Engineer: The target is thioredoxin from Candidatus Saccharibacteria bacterium.

Target sequence: MKLVILYRPLSEHGSKTEEFMREYRRIYPESKIEVIEIDTREGMAMASLYDVVQYPAILALRTDGSVADIWQGDNFPLMQEVLATTRT

Starting nanobody: EVQLLESGGGLVQPGGSLRLSCAASGRTLSDYSVGWFRQAPGKGREFVATITSGTGRPYYGDSVKGRFTISRDNSKNTAYLQMNSLRAEDTAVYYCAATLLILLSSSSSKLYDYWGQGTQVTVSS

Computed backbone of the complex, before any changes:
Amino acid sequence: MKLVILYRPLSEHGSKTEEFMREYRRIYPESKIEVIEIDTREGMAMASLYDVVQYPAILALRTDGSVADIWQGDNFPLMQEVLATTRT
Amino acid sequence: EVQLLESGGGLVQPGGSLRLSCAASGRTLSDYSVGWFRQAPGKGREFVATITSGTGRPYYGDSVKGRFTISRDNSKNTAYLQMNSLRAEDTAVYYCAATLLILLSSSSSKLYDYWGQGTQVTVSS
């Protein structure tokens, strides 16, 4: 299981997204967290592929690349919600 | 913690080339994404390039794309920035930085945890 983070660093939610990544790494020090800025070619391609339309977005991907869950928009997920998904 | 030391800076004429090195100690660099940033006098810090951990996937700032190449040699615990076709506007102090995050298309310096002290590159005729 890996996380993919799509966000804007200088946006209203940029700092809380970075805090989320820091906390997740503290719990899982060896975790794979991929980071993509939305306003890049790679970010727009990823958003189109997974139909992400609100930011920040957090994708939980299984090892085969399938989607376990997606969180996006104003309702930034609790750590417990993400951990419940990534532990499986 | 990882400690980073840049080298390879110097004075070069426009159109010339330099290769910067970022030597790591304390930890193996293969687990880290490595980035290069630069700061010219009187300006803010500018993103140059990043290469992901492992075998490495590079990502470049628009101002250096096509001229600079980031690479890594994990057996030497070192990352490199090959700078070709140098211009006066490339004059800056260049810093390497490292993080455990996988930075596929990120230019944010806030994501990097460890920083070198910098090496001066001066492009002047």

Analyst: All structures and effects on binding here are computed predictions, not measurements.

Engineer: If we make the swap S105A, numbering sequentially along the chain, does the binder hold onto the target any differently?

Analyst: Yes, it is predicted to hold on better, so this becomes the working design. Position 105 is in the binder's CDR3, which pairs backbone to backbone with a target strand. Alanine gives up serine's hydrogen bonds to target Thr40 and the Glu37 backbone, but keeps the backbone pairing and rests against target Thr40 and Glu42. Perhaps a methyl suits this spot better than a hydroxyl that must shed water.

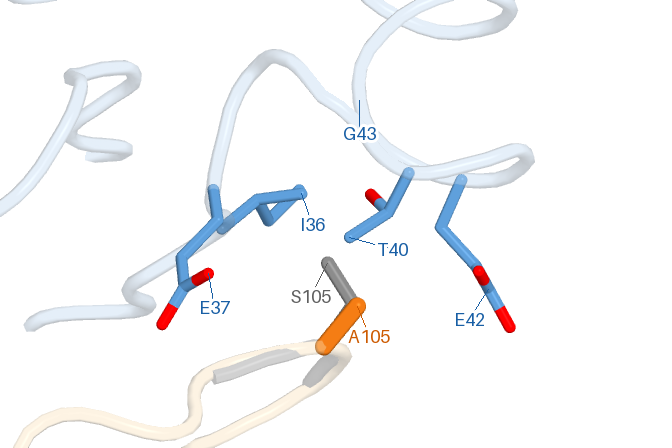
S105A near target Glu37, Thr40 and Glu42, with the old side chain gray, the new one orange and target residues blue. Throughout, dashed lines are the polar contacts of just the one model drawn; only those that persist from model to model count as bonds in the text.

Engineer: With L101R and S106Q, does the binder become less sticky toward the target?

Analyst: Yes, far less sticky in the prediction, with no reliable pose. Binder Leu101 lies against target Arg25, Ile33 and Val35, while binder Ser106 bonds to the target's Val35 backbone. Arginine would bring positive charge to a greasy patch beside another arginine, but either swap could be responsible.

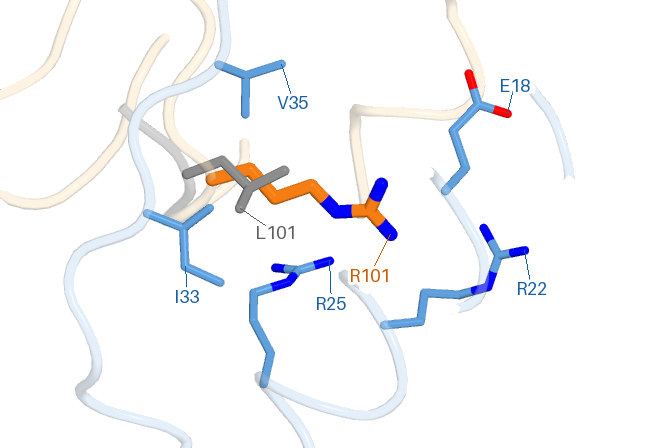
L101R, laid onto the working design's pose, near target Arg25, Ile33 and Val35.

Engineer: Explain how S108N changes binding.

Analyst: It erodes predicted binding. Like serine, the binder's asparagine touches target Pro9 and hydrogen-bonds to Glu18 and Glu37, and it adds a bond to target Tyr7. Binder Lys110, however, loses touch with target Glu18. The extra bond may not repay the cost of fitting a larger polar group.

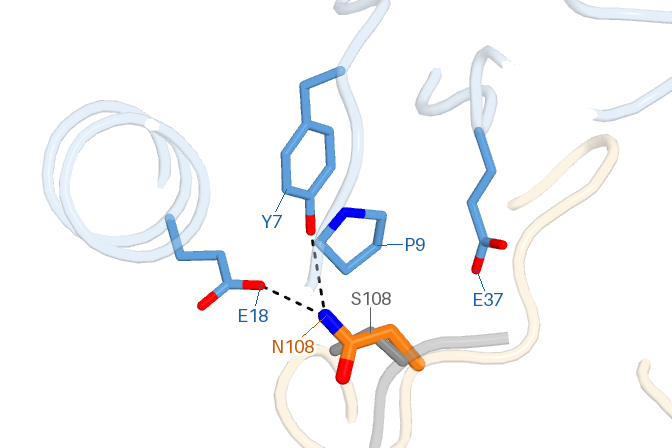
S108N near target Tyr7, Pro9, Glu18 and Glu37.

Engineer: Predict the outcome of I102N on complex formation.

Analyst: The complex is predicted to be disfavoured. Binder residue 102 keeps its backbone bonds to target Ile33 and Val35 and its contact with Glu34, but no longer leans on target Lys32. Isoleucine probably covers these long side chains better, and its branched shape favours a strand.

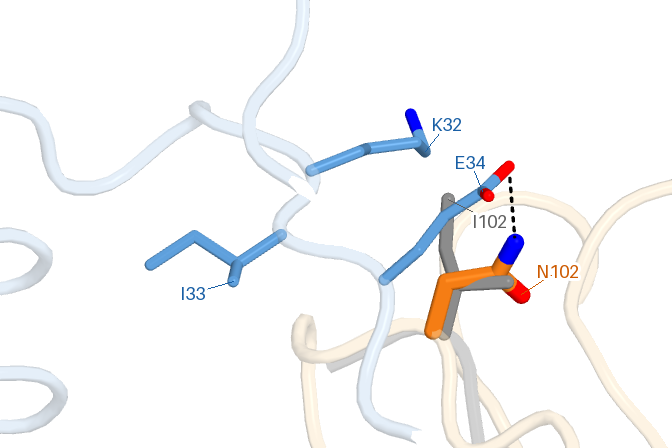
I102N near target Lys32, Ile33 and Glu34.

Engineer: Does S107E change the binder's hold?

Analyst: Yes, it is predicted to lose hold. Binder Ser107 bonds to target Glu37 through both backbone and side chain, and glutamate keeps only the backbone bond. Replacing a hydrogen-bond donor with an acid next to another acid is the likely problem.

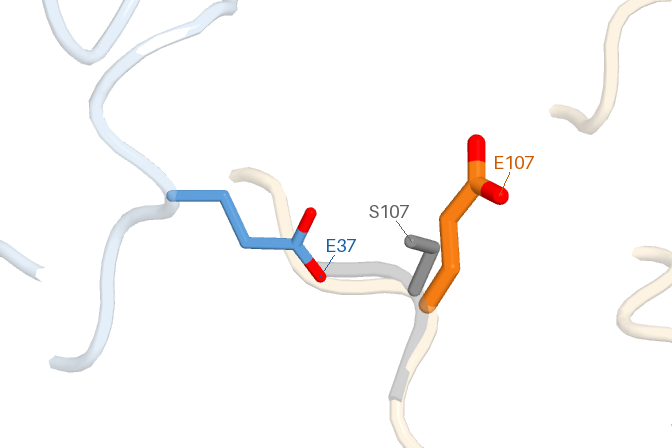
S107E beside target Glu37.

Engineer: Is the variant with L103I and S108V less sticky?

Analyst: No, it is predicted to be stickier and becomes the working design. Binder Ile103 touches target Val35 as leucine does. Binder Val108 gives up serine's bonds to target Glu18 and Glu37 but stays against Pro9. Nearby, binder Ala105 gains a backbone bond to target Val35, and binder Ser106 moves its bond from Val35 to Glu37. Both new side chains are branched and nonpolar, though this variant cannot divide the credit.

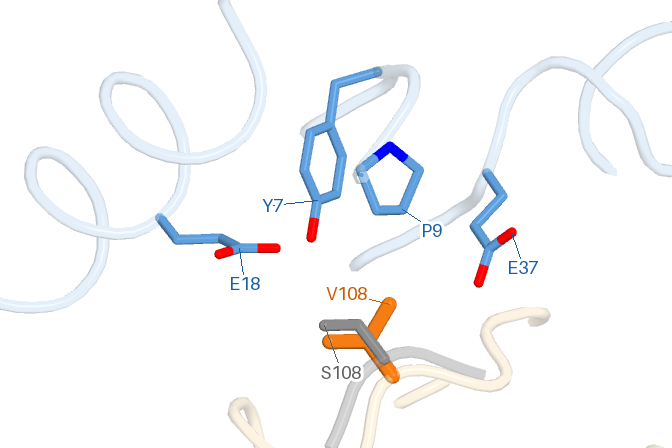
S108V near target Tyr7, Pro9, Glu18 and Glu37.

Engineer: Briefly, what does A105S do to binding now?

Analyst: It weakens predicted binding. The binder's serine recovers its hydrogen bonds to target Thr40 and the Glu37 backbone, with the strand pairing intact. Alanine thus comes out ahead in both backgrounds, suggesting that these bonds do not pay for tucking away a hydroxyl.

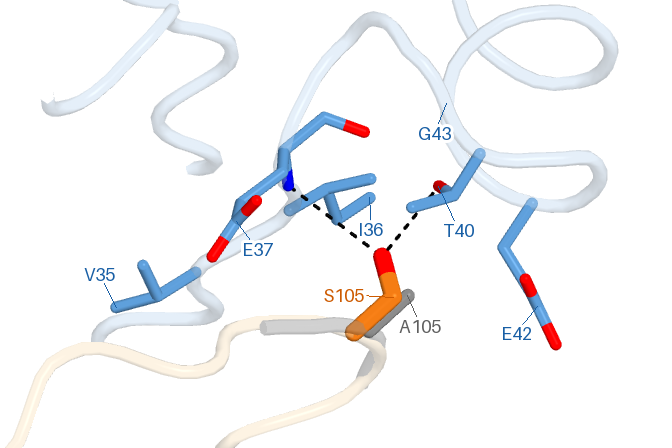
A105S near target Val35, Glu37, Thr40 and Glu42.

Engineer: What do you predict for complex formation with I103T and L104M?

Analyst: It is predicted to be strongly disfavoured, and no dependable pose emerges. Binder Ile103 covers target Val35, while binder Leu104 lies on target Glu34 and Ile36 and pairs with the Val35 backbone. A more polar threonine and a more flexible methionine could each loosen this central stretch.

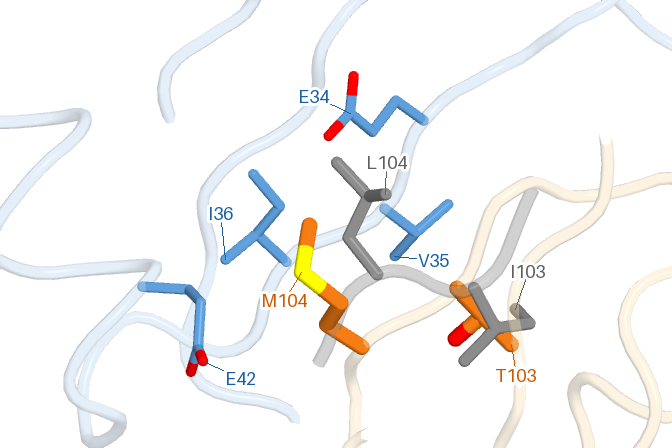
I103T and L104M near target Glu34, Val35, Ile36 and Glu42.

Engineer: With A105Y and D113Q, does the binder hold on any differently?

Analyst: Yes, its predicted hold is far weaker, and it cannot be placed with confidence. Tyrosine may be too large for the space binder Ala105 occupies by target Thr40 and Glu42. Glutamine also removes the charge behind binder Asp113's salt bridge to target Arg25, so the cause is uncertain.

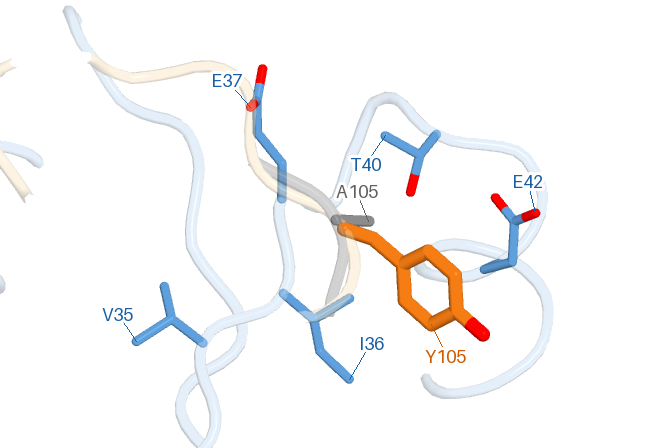
A105Y near target Glu37, Thr40 and Glu42.

Engineer: Does K110R make the binder less sticky?

Analyst: No, stickier according to the prediction, and it joins the working design. Binder Lys110 only grazes target Glu18, whereas arginine forms a salt bridge with that helix residue. Its longer reach and broad charged tip probably meet the carboxylate more easily.

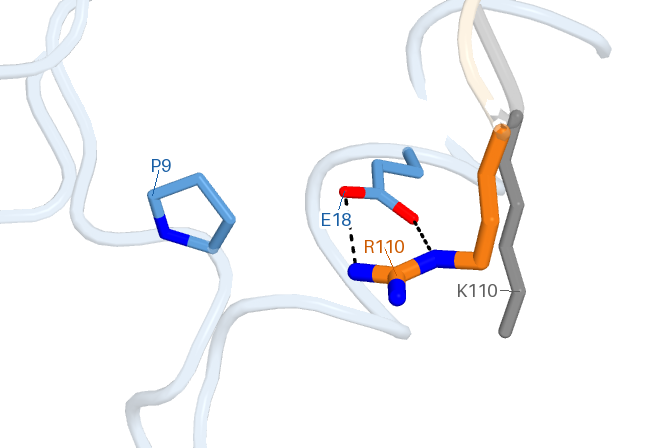
K110R near target Pro9 and Glu18.

Engineer: How do L100F and R110K change binding?

Analyst: They erode predicted binding severely. Binder Leu100 just brushes target Arg25, while phenylalanine settles against target Glu30, which also gains a salt bridge from binder Arg27. Lysine at binder position 110 still bridges to target Glu18 here. Giving up arginine may contribute, but the contacts do not explain so large a drop.

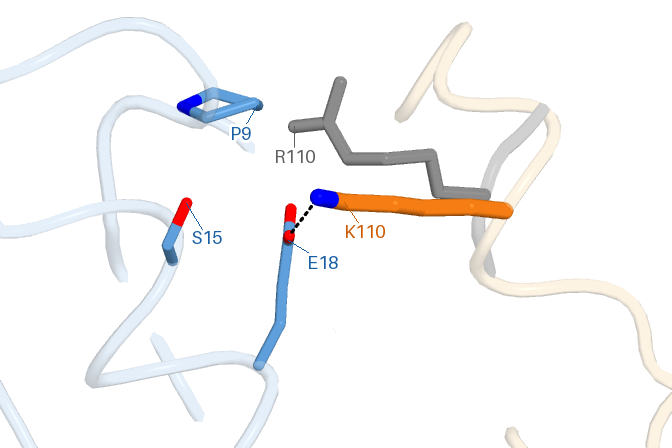
R110K near target Pro9, Ser15 and Glu18.

Engineer: Predict the effect of L104F on complex formation.

Analyst: The complex is predicted to be strongly disfavoured. The binder's phenylalanine keeps leucine's contacts with target Glu34, Val35 and Ile36 and reaches Glu42 too. Meanwhile Tyr59, in the binder's CDR2, loses its contact with target Glu42. The ring seems to crowd out a useful neighbour.

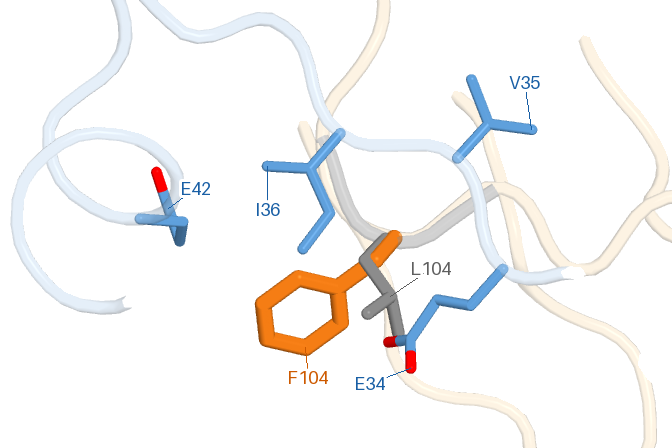
L104F near target Glu34, Val35, Ile36 and Glu42.

Engineer: Do T99S and S106R alter the binder's hold?

Analyst: Yes, it is predicted to lose much of its hold. Binder position 99 hardly reaches target Arg25 either way. At 106, arginine turns serine's hydrogen bond with target Glu37 into a salt bridge. But binder Ile103 leaves target Val35, and binder Ala105 loses its Glu37 backbone bond and Glu42 contact. Arginine's bulk may pry the strands apart, though T99S could also reshape the loop.

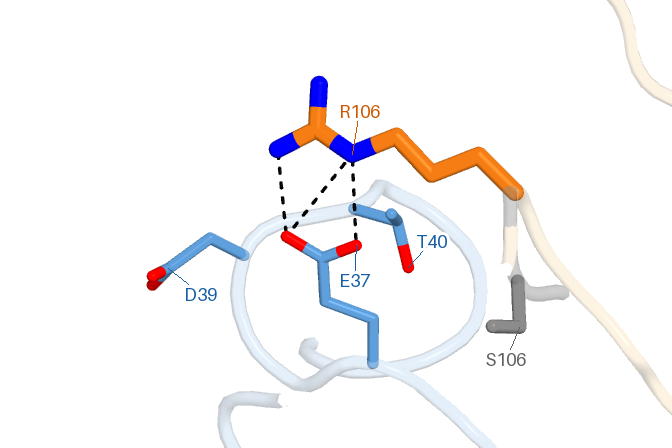
S106R near target Glu37, Asp39 and Thr40.

Engineer: Is the binder less sticky with S106K and L111T?

Analyst: Yes, it is expected to be much less sticky. Binder Lys106 loses serine's bond to target Glu37, and binder Thr111 scarcely reaches target Glu18, where leucine rests. Binder Ala105 and Ser107 also lose backbone bonds to target Glu37. That fits a need for a small residue at 106, without clearing L111T.

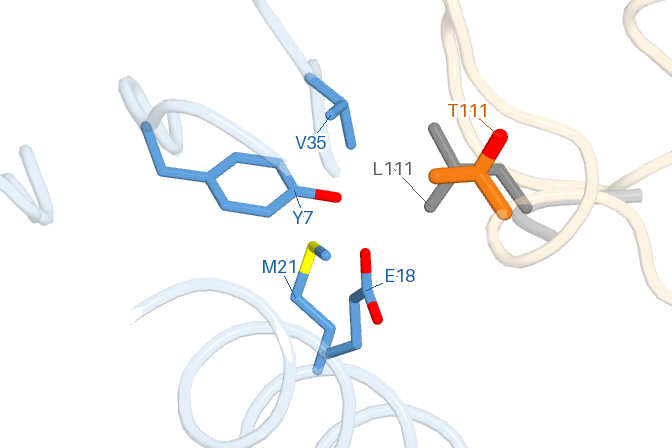
L111T near target Tyr7, Glu18, Met21 and Val35.

Engineer: Briefly, how do L100M and L101M affect binding?

Analyst: They reduce predicted binding. Binder Met101 keeps leucine's contacts with target Arg25, Ile33 and Val35. Binder Met100 reaches target Glu30, and Asp31 in the binder's CDR1 gains a backbone bond to target Lys32. The contacts show no clear cause, although flexible methionines may cost more to fix in place.

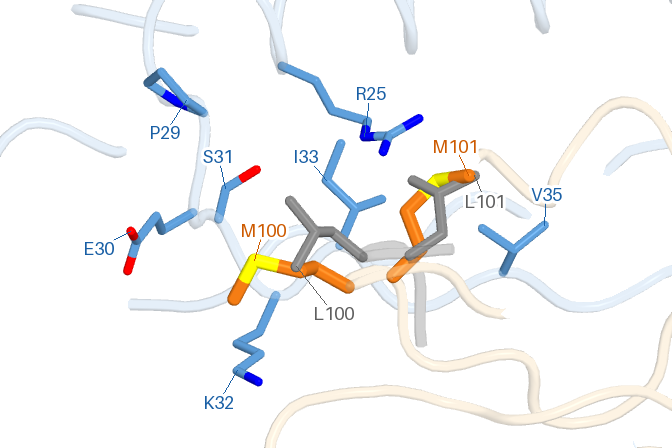
L100M and L101M near target Arg25, Glu30, Ile33 and Val35.

Engineer: What is the prediction for complex formation with L100N?

Analyst: It is predicted to be essentially unaffected, so leucine stays. The binder's asparagine hydrogen-bonds to target Arg25, which leucine only skims. At this probably exposed edge, such a bond may be worth little more than one to water.

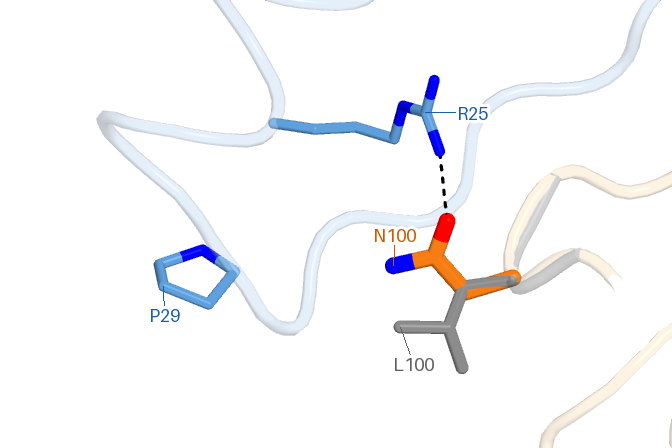
L100N near target Arg25 and Pro29.

Engineer: If we swap in L101H and S106I, does the hold change?

Analyst: Yes, the modelled hold is far weaker. Binder His101 keeps leucine's contacts and adds hydrogen bonds to target Arg25 and the Ile33 backbone. Binder Ile106 trades serine's bond for packing across target Tyr7, Pro9 and Val35 through Glu37. Yet binder Ile103 comes off target Val35, and binder Ser107 loses its backbone bond to target Glu37. The added contacts may come at the expense of the loop's fit, with neither swap singled out.

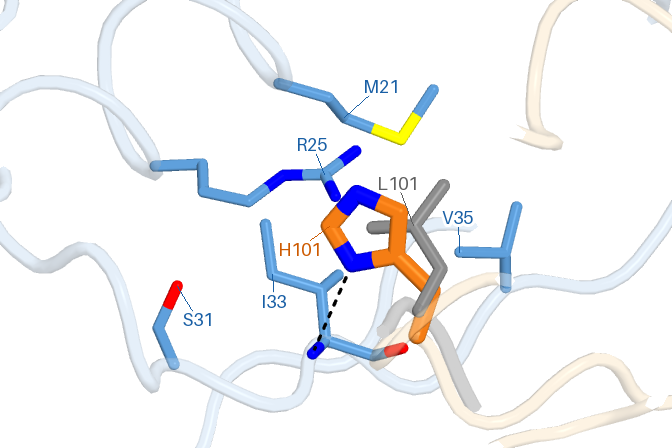
L101H near target Met21, Arg25, Ile33 and Val35.

Engineer: Does V108S leave the binder less sticky?

Analyst: Yes, less sticky as modelled. Both binder residues touch target Pro9, and serine does not recover its earlier hydrogen bonds. Valine probably covers the proline ring better. This supports a real contribution from Val108, while the share of binder Ile103 remains unknown.

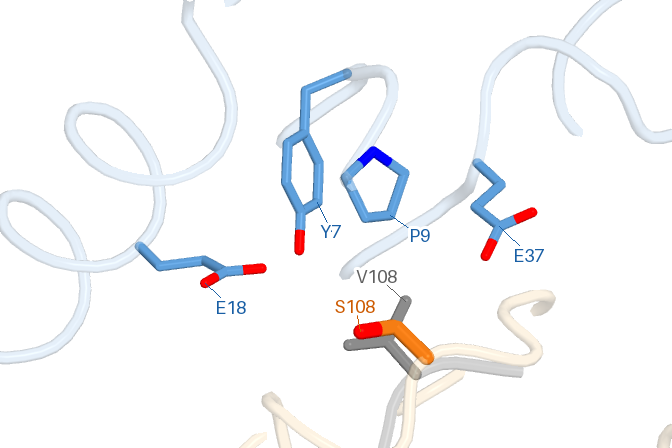
V108S near target Tyr7, Pro9, Glu18 and Glu37.

Engineer: In short, how do L100Y and D113G change binding?

Analyst: They leave predicted binding about as it is, and neither is kept. Binder Tyr100 lies against target Arg25 more fully than leucine, while glycine removes binder Asp113's salt bridge to that residue. Either the bridge matters little or tyrosine makes up for it.

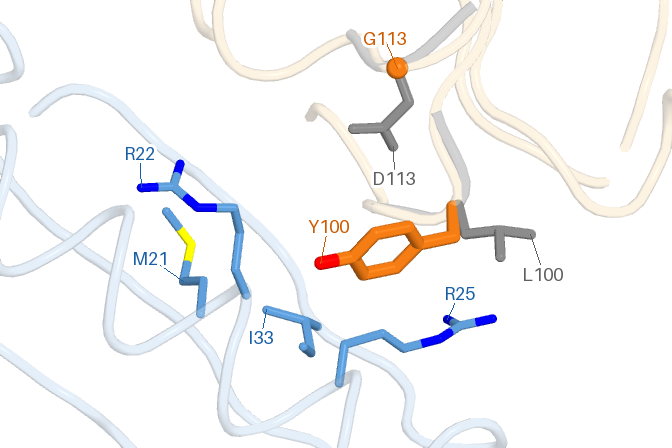
L100Y and D113G near target Met21, Arg22, Arg25 and Ile33.

Engineer: Which design is best overall?

Analyst: The one carrying L103I, S105A, S108V and K110R. It has a confidently modelled interface and is predicted to bind far better than the start.

Final sequence: EVQLLESGGGLVQPGGSLRLSCAASGRTLSDYSVGWFRQAPGKGREFVATITSGTGRPYYGDSVKGRFTISRDNSKNTAYLQMNSLRAEDTAVYYCAATLLIILASSVSRLYDYWGQGTQVTVSS

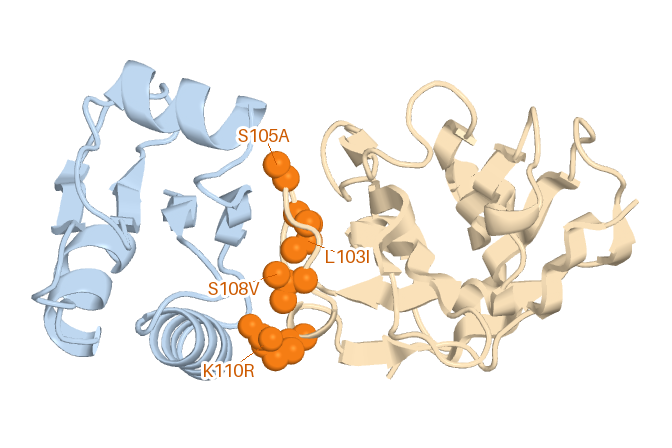
The final complex, with the target pale blue, the binder pale orange and side chains that differ from the start as orange spheres.

Engineer: What does this target want from a binder?

Analyst: The predictions favour a CDR3 that pairs its backbone with target Ile33, Val35 and Glu37, through binder positions 102, 104 and 105. Along that strand they favour branched nonpolar side chains: leucine at 101, isoleucine at 102 and 103, and leucine at 104, leaving room for binder Tyr59 against target Glu42.

Next come small binder residues: alanine at 105, and serines at 106 and 107 bonding to target Glu37. Binder position 108 prefers valine against target Pro9, and 110 prefers arginine against target Glu18, where binder Leu111 also rests. Binder position 100 tolerates some change, and the salt bridge from binder Asp113 to target Arg25 may be replaceable.

The predictions argue against asparagine at binder position 102, an aromatic ring at 104, an acid at 107, and serine or asparagine at 108. Bulk at 105 or 106 and replacing Leu101 also look risky, though those appear only in paired swaps. Above all, they favour preserving the close fit along the strand over adding contacts.